Researcher: The target is Fur-regulated basic protein A from Bacillaceae.

Target sequence: MFGKDKIKKKSIDEELIQKIHQLKIEKNRMSTLIKNSVDLNDGVYVDQECINGKYFFLLREARYRKVKGIH

Starting antibody Fv, with heavy chain (HC) and light chain (LC) each numbered sequentially: VH: DVQLQESGPGLVKPSQSLSLTCSVTGYSITSDHYWSWIRQFPGNKLEWMGYIEADGDTTFNPSLKSRFSITRDTSKNQFFLKLNSVTTEDTATYYCTREPIGEPSSGFWGQGTSVTVSS VL: DIQLTQTTSSLSASLGDRVTISCRASQDVYLFLNWYQQKPDGTVKLLIYYADDLQSGVPSRFTASGSGRDYSLAISNLEQEDIATYFCQQMLYSPETFGGGTKLEIK

A model of the two together, with the target as the first chain:
Amino acid sequence: MFGKDKIKKKSIDEELIQKIHQLKIEKNRMSTLIKNSVDLNDGVYVDQECINGKYFFLLREARYRKVKGIH
Amino acid sequence: DVQLQESGPGLVKPSQSLSLTCSVTGYSITSDHYWSWIRQFPGNKLEWMGYIEADGDTTFNPSLKSRFSITRDTSKNQFFLKLNSVTTEDTATYYCTREPIGEPSSGFWGQGTSVTVSS
Amino acid sequence: DIQLTQTTSSLSASLGDRVTISCRASQDVYLFLNWYQQKPDGTVKLLIYYADDLQSGVPSRFTASGSGRDYSLAISNLEQEDIATYFCQQMLYSPETFGGGTKLEIK
Repeated sequence: MFGKDKIKKKSIDEELIQKIHQLKIEKNRMSTLIKNSVDLNDGVYVDQECINGKYFFLLREARYRKVKGIH
Repeated sequence: DVQLQESGPGLVKPSQSLSLTCSVTGYSITSDHYWSWIRQFPGNKLEWMGYIEADGDTTFNPSLKSRFSITRDTSKNQFFLKLNSVTTEDTATYYCTREPIGEPSSGFWGQGTSVTVSS
Repeated sequence: DIQLTQTTSSLSASLGDRVTISCRASQDVYLFLNWYQQKPDGTVKLLIYYADDLQSGVPSRFTASGSGRDYSLAISNLEQEDIATYFCQQMLYSPETFGGGTKLEIK
């Protein structure tokens, strides 16, 4: 059980960092799209807010796991 | 606009306690974010002291051990620093901050308040 | 604790120049690195968070990059108001830590 739990925790941390990087790329693409466009529909702004929300949430989660880890 | 302002005594005697207040306007300290104390020593070295989260959870620099605490008054939208048993090595400029994780316009610092520990 | 090293403690440049300030972490900080500007009067402003995200209201002539242990802040088209000390900060590992600062002087 301990070995499995360590592997699970380590895998989740790697997936978390990778997801954060993916969301950062998506956030930057969305920001560029909006800046270079006119008359975008409301769905684009909703998507932007969703991407931003996930991004900042995962940043806080990564800090929590690293800061609060074993201690 | 979010603004933070430090207040408190500028002079404290050794072995006494330092108490500082951070007054926050434009955003509720219980809504989101991490609310921190940071100090700058003579010679420009910056030290993170700790933070209190929107839900009241705190995290402190181990270098301060049990001397340091952060509390708050949510009805006044203020959070506080208390540092016990001060020495001349605690002489610094103290800043309160909102850390830059969160919504756009993310991080802010107060103007800082100078504290001298001297007999 | 994570050490952040800014090897250049002071630099001088001319108006209109481009300068780059470096920050090296003692281990990977996974892009959790911020840049701050401290003016001579002691006021501090966030410039960059999470390696290259620009704080609202900061001019686009401030840019940043990096990954792993190595990060940099670039300032293009230097202006008089850029006279300041620049600090990096990592905010992933506790305790959060700062670099020693790089003082920028114009002329």

Modeller: Every structure and binding outcome here is computed rather than measured.

Researcher: What happens with HC D32→L in CDR-H1 and LC F32→Y in CDR-L1?

Modeller: The pair is predicted to improve binding and becomes the incumbent. HC L32 gives up a salt bridge to target R60 and only grazes it. LC F32 lay against target L59, A62 and R63; tyrosine keeps the R63 contact and hydrogen-bonds to the L59 backbone. That bond may offset the lost salt bridge, though neither mutation is tested alone.

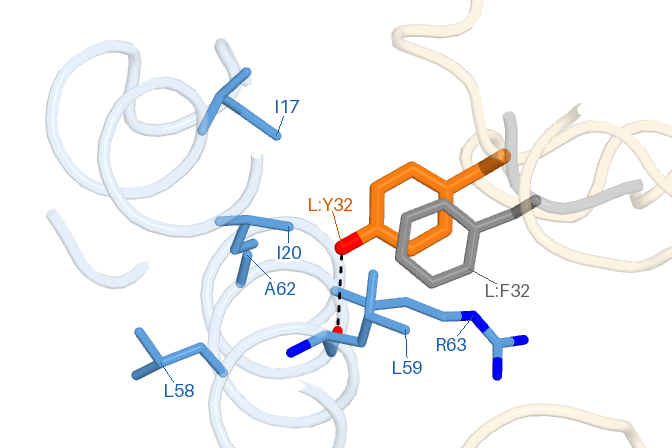
LC F32→Y near target L59, A62 and R63, with the old side chain gray, the new one orange and target residues blue. These views use one predicted model apiece and draw its polar contacts as dashes; the discussion ignores those that don't recur across predictions.

Researcher: And HC E53→I, in CDR-H2?

Modeller: It is expected to reduce affinity sharply. The glutamate forms a salt bridge with target K68, which isoleucine cannot, and the antibody no longer settles into a reliable position.

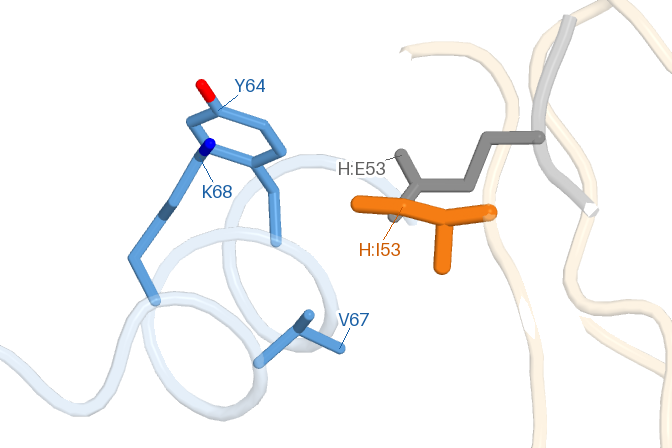
HC E53→I beside target Y64, V67 and K68.

Researcher: What about HC E53→Y?

Modeller: This too is predicted to impair binding severely, leaving the complex uncertain. Tyrosine can hydrogen-bond but offers target K68 no negative charge, so polarity alone seems insufficient.

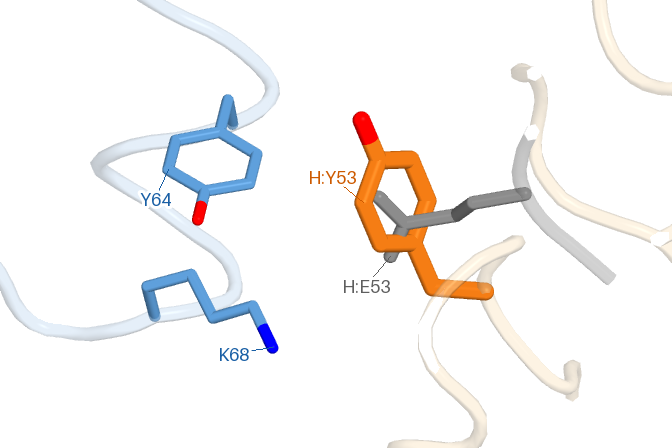
HC E53→Y with target Y64 and K68.

Researcher: How does HC P104→F in CDR-H3 fare with LC Y93→L in CDR-L3?

Modeller: The step is predicted to diminish binding greatly. HC P104 rests on target F56, and LC Y93 on target K66. Removing proline may loosen the loop, and leucine offers lysine no flat ring, but without a dependable structure either could be responsible.

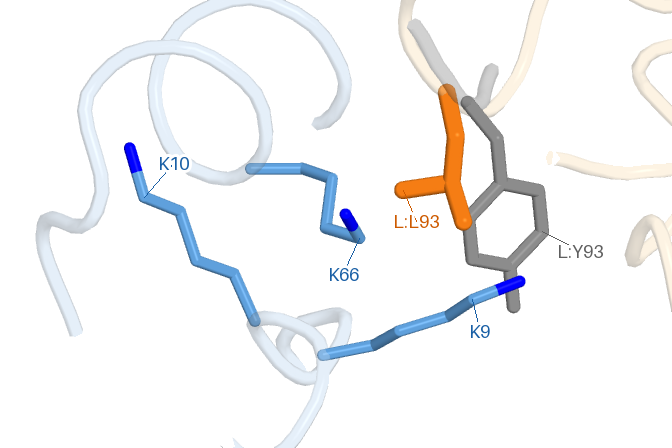
LC Y93→L laid onto the earlier design's pose, near target K9, K10 and K66.

Researcher: Suppose we combine HC Y51→L in CDR-H2 with HC G102→D in CDR-H3.

Modeller: That is expected to reduce affinity steeply, and no trustworthy arrangement emerges. HC Y51 only brushes target R63 and V67, while HC G102 hydrogen-bonds through its backbone to target R60. Aspartate might seem a natural partner for arginine, but the loop may need glycine's flexibility. The tyrosine's loss could also matter.

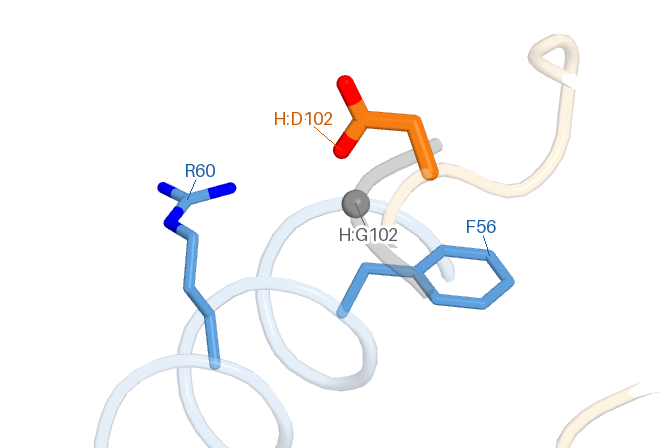
HC G102→D near target F56 and R60.

Researcher: What of HC I101→V in CDR-H3 plus LC L92→Y in CDR-L3?

Modeller: Together they are predicted to impair binding heavily. HC I101 lies against target L59 and R60, and LC L92 against target I12 and K66. Valine shortens one side chain and tyrosine may crowd the other site, though the placement is too uncertain to tell.

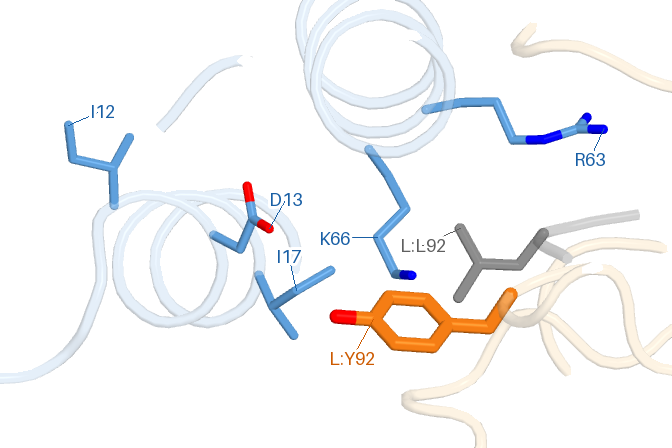
LC L92→Y among target I12, R63 and K66.

Researcher: And HC I101→Q with LC Y30→F in CDR-L1?

Modeller: This step is predicted to boost binding, so both mutations enter the incumbent. HC Q101 stays against target R60 but leaves L59. LC Y30 touched target I12 and hydrogen-bonded to E14; phenylalanine instead sits against I12 and I17, a nonpolar patch that plausibly suits it. HC D55 also gains a salt bridge to target K68. The credit cannot be divided.

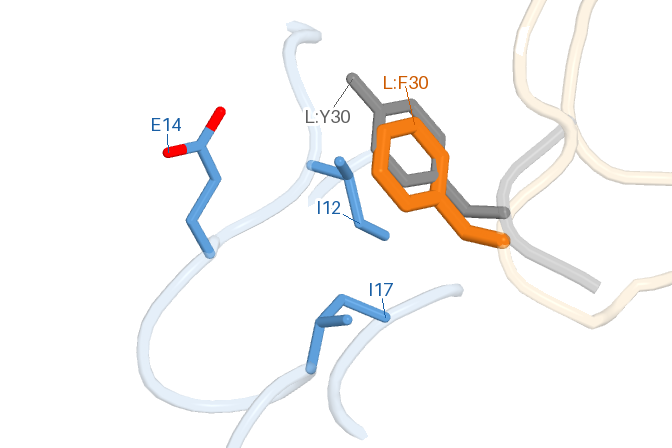
LC Y30→F beside target I12, E14 and I17.

Researcher: What do LC Y32→W and the framework mutation LC Y49→W do?

Modeller: They are expected to reduce affinity drastically, with no well-defined complex. LC Y32 hydrogen-bonds to the backbone of target L59 and R63, and LC Y49 leans on target F56. Tryptophan lacks the hydroxyl and may be too bulky at either site.

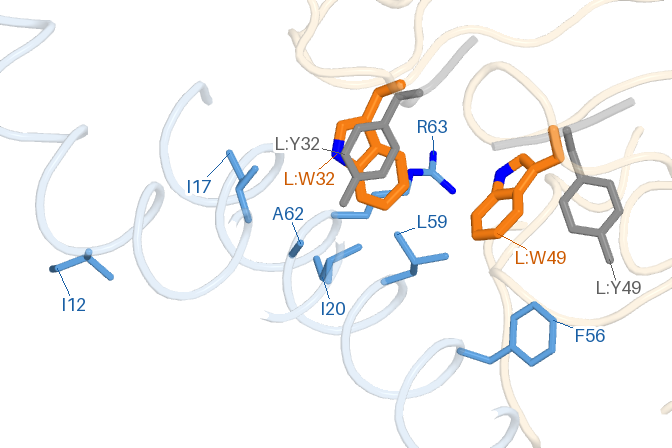
LC Y32→W and LC Y49→W with target F56, L59, A62 and R63.

Researcher: How about HC E53→D?

Modeller: Even this is predicted to diminish binding severely, and the fit becomes unreliable. Aspartate keeps the charge but is one carbon shorter. Taken with isoleucine and tyrosine, it suggests that pairing with target K68 needs both glutamate's charge and its reach.

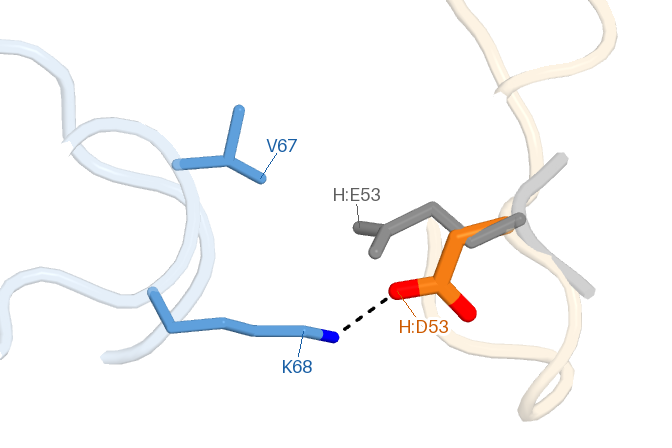
HC E53→D near target V67 and K68.

Researcher: What follows from HC L32→V and LC L92→N?

Modeller: The combination is predicted to impair binding substantially. HC V32 loses an already faint contact with target R60. LC N92 still touches target K66 but loses leucine's backbone hydrogen bond there and its contact with I12. LC F30 also leaves target I12, and LC M91 loses its backbone bond to target R63. The larger disruption surrounds LC 92, although that mutation is not isolated.

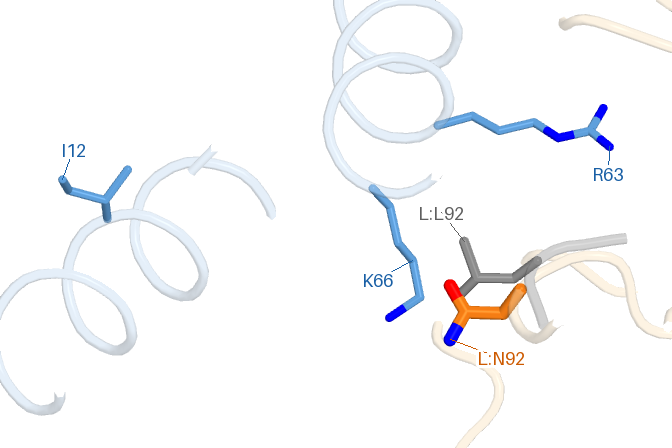
LC L92→N with target I12, R63 and K66.

Researcher: And HC Q101→Y alongside LC Y32→F?

Modeller: These are expected to reduce affinity by a wide margin. The ring at HC 101 contacts target R63 instead of R60. LC F32 touches target L59 and A62 but cannot make tyrosine's hydrogen bonds, and the HC D55 salt bridge to target K68 disappears. New contacts, including HC T59 with target K68, apparently do not compensate.

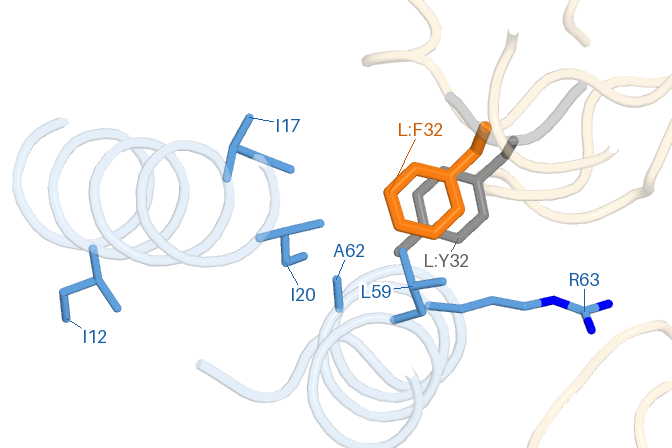
LC Y32→F near target L59, A62 and R63.

Researcher: What does HC G102→L do alone?

Modeller: It is predicted to diminish binding sharply, leaving the antibody's position unresolved. The glycine only skims target F56, so lost contacts explain little. As with aspartate, a side chain may crowd the site or distort the loop.

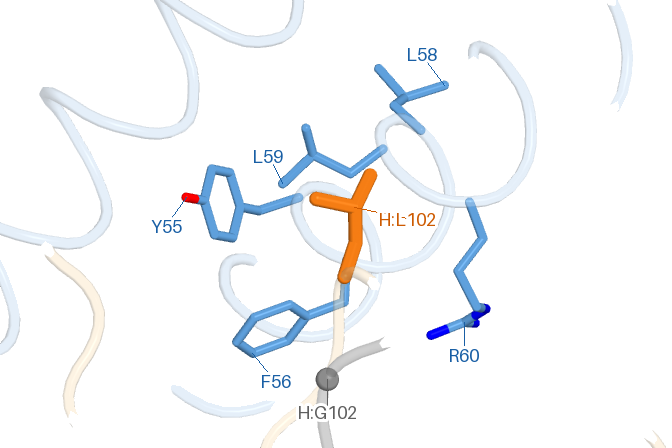
HC G102→L laid onto the earlier design's pose, near target F56, L59 and R60.

Researcher: And LC Y32→L?

Modeller: By itself it is predicted to impair binding greatly, and no credible complex forms. Leucine removes both the ring against target L59 and R63 and the hydroxyl that can bond to their backbone. Alongside the phenylalanine and tryptophan variants, this suggests that tyrosine's shape and hydroxyl both count.

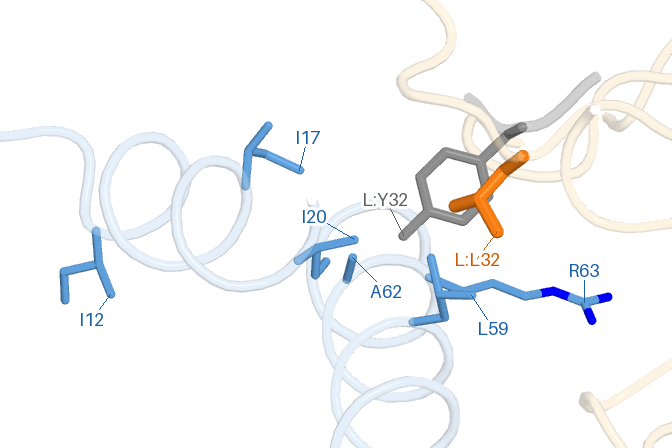
LC Y32→L beside target L59, A62 and R63.

Researcher: What about LC L31→I in CDR-L1 with LC Y93→R?

Modeller: The pair is expected to reduce affinity. LC L31 contacts target H21 and K24, whereas isoleucine meets L59 instead. LC R93 loses tyrosine's contact with target K66 and finds no lasting partner, perhaps because like charges repel. HC D55 also loses target K68, and either mutation could contribute.

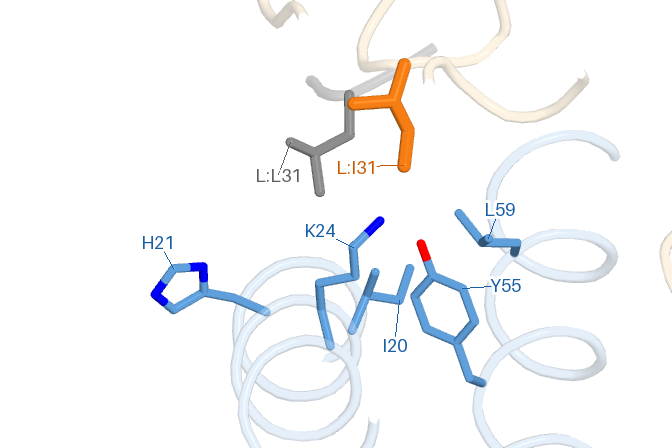
LC L31→I among target H21, K24 and L59.

Researcher: How does LC D53→N in CDR-L2 fare?

Modeller: It is expected to enhance affinity and joins the incumbent. Aspartate made salt bridges to target K24 and K27 and a hydrogen bond to Y55. Asparagine hydrogen-bonds to target K27 and stays against F56, while LC D52 still pairs with target K24 and LC Y32 gains target I12. A neutral amide may be easier to bury beside F56, but the contacts do not clearly explain the gain.

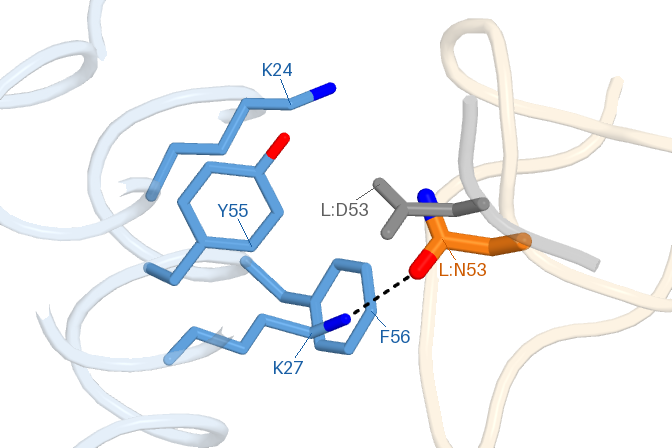
LC D53→N with target K24, K27, Y55 and F56.

Researcher: Which design is best overall?

Modeller: The one carrying HC D32→L and I101→Q with LC Y30→F, F32→Y and D53→N. It is predicted to boost binding greatly over the start, and its modelled interface is confident.

Its sequence is: VH: DVQLQESGPGLVKPSQSLSLTCSVTGYSITSLHYWSWIRQFPGNKLEWMGYIEADGDTTFNPSLKSRFSITRDTSKNQFFLKLNSVTTEDTATYYCTREPQGEPSSGFWGQGTSVTVSS VL: DIQLTQTTSSLSASLGDRVTISCRASQDVFLYLNWYQQKPDGTVKLLIYYADNLQSGVPSRFTASGSGRDYSLAISNLEQEDIATYFCQQMLYSPETFGGGTKLEIK

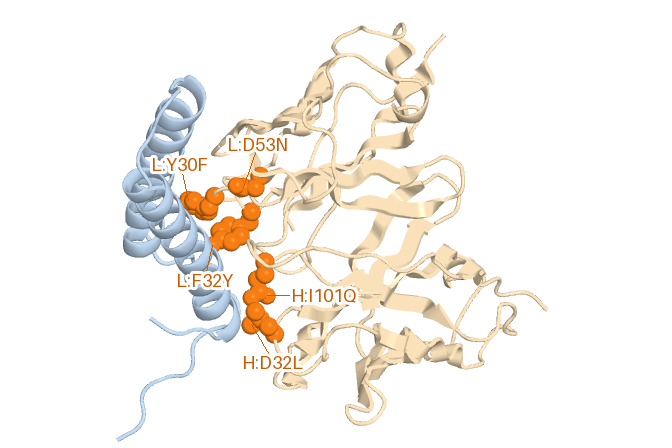
The whole final complex, with the target pale blue, the binder pale orange and side chains that differ from the start as orange spheres.

Researcher: So what does this target want from a binder?

Modeller: The predictions favor well-placed acids against its basic helices. Target K68 pairs with HC E53, D55 and D57, with glutamate specifically preferred at HC 53. Target R63 pairs with HC E99 and LC E96, and target K24 with LC D52. Not every basic residue needs an acid, though: neutral LC N53 serves target K27, and HC Q101 serves target R60.

They also favor rings and nonpolar side chains on the hydrophobic patches: LC F30 on target I12 and I17, LC Y49 and Y50 on target F56, and LC Y32 on target L59, where it also bonds to the backbone. LC L92 and Y93 cover target K66, though the evidence for them comes from paired mutations.

The predictions argue against shortening or neutralizing HC E53, adding a side chain at HC G102, or replacing LC Y32, and more tentatively against a positive charge at LC 93 facing target K66.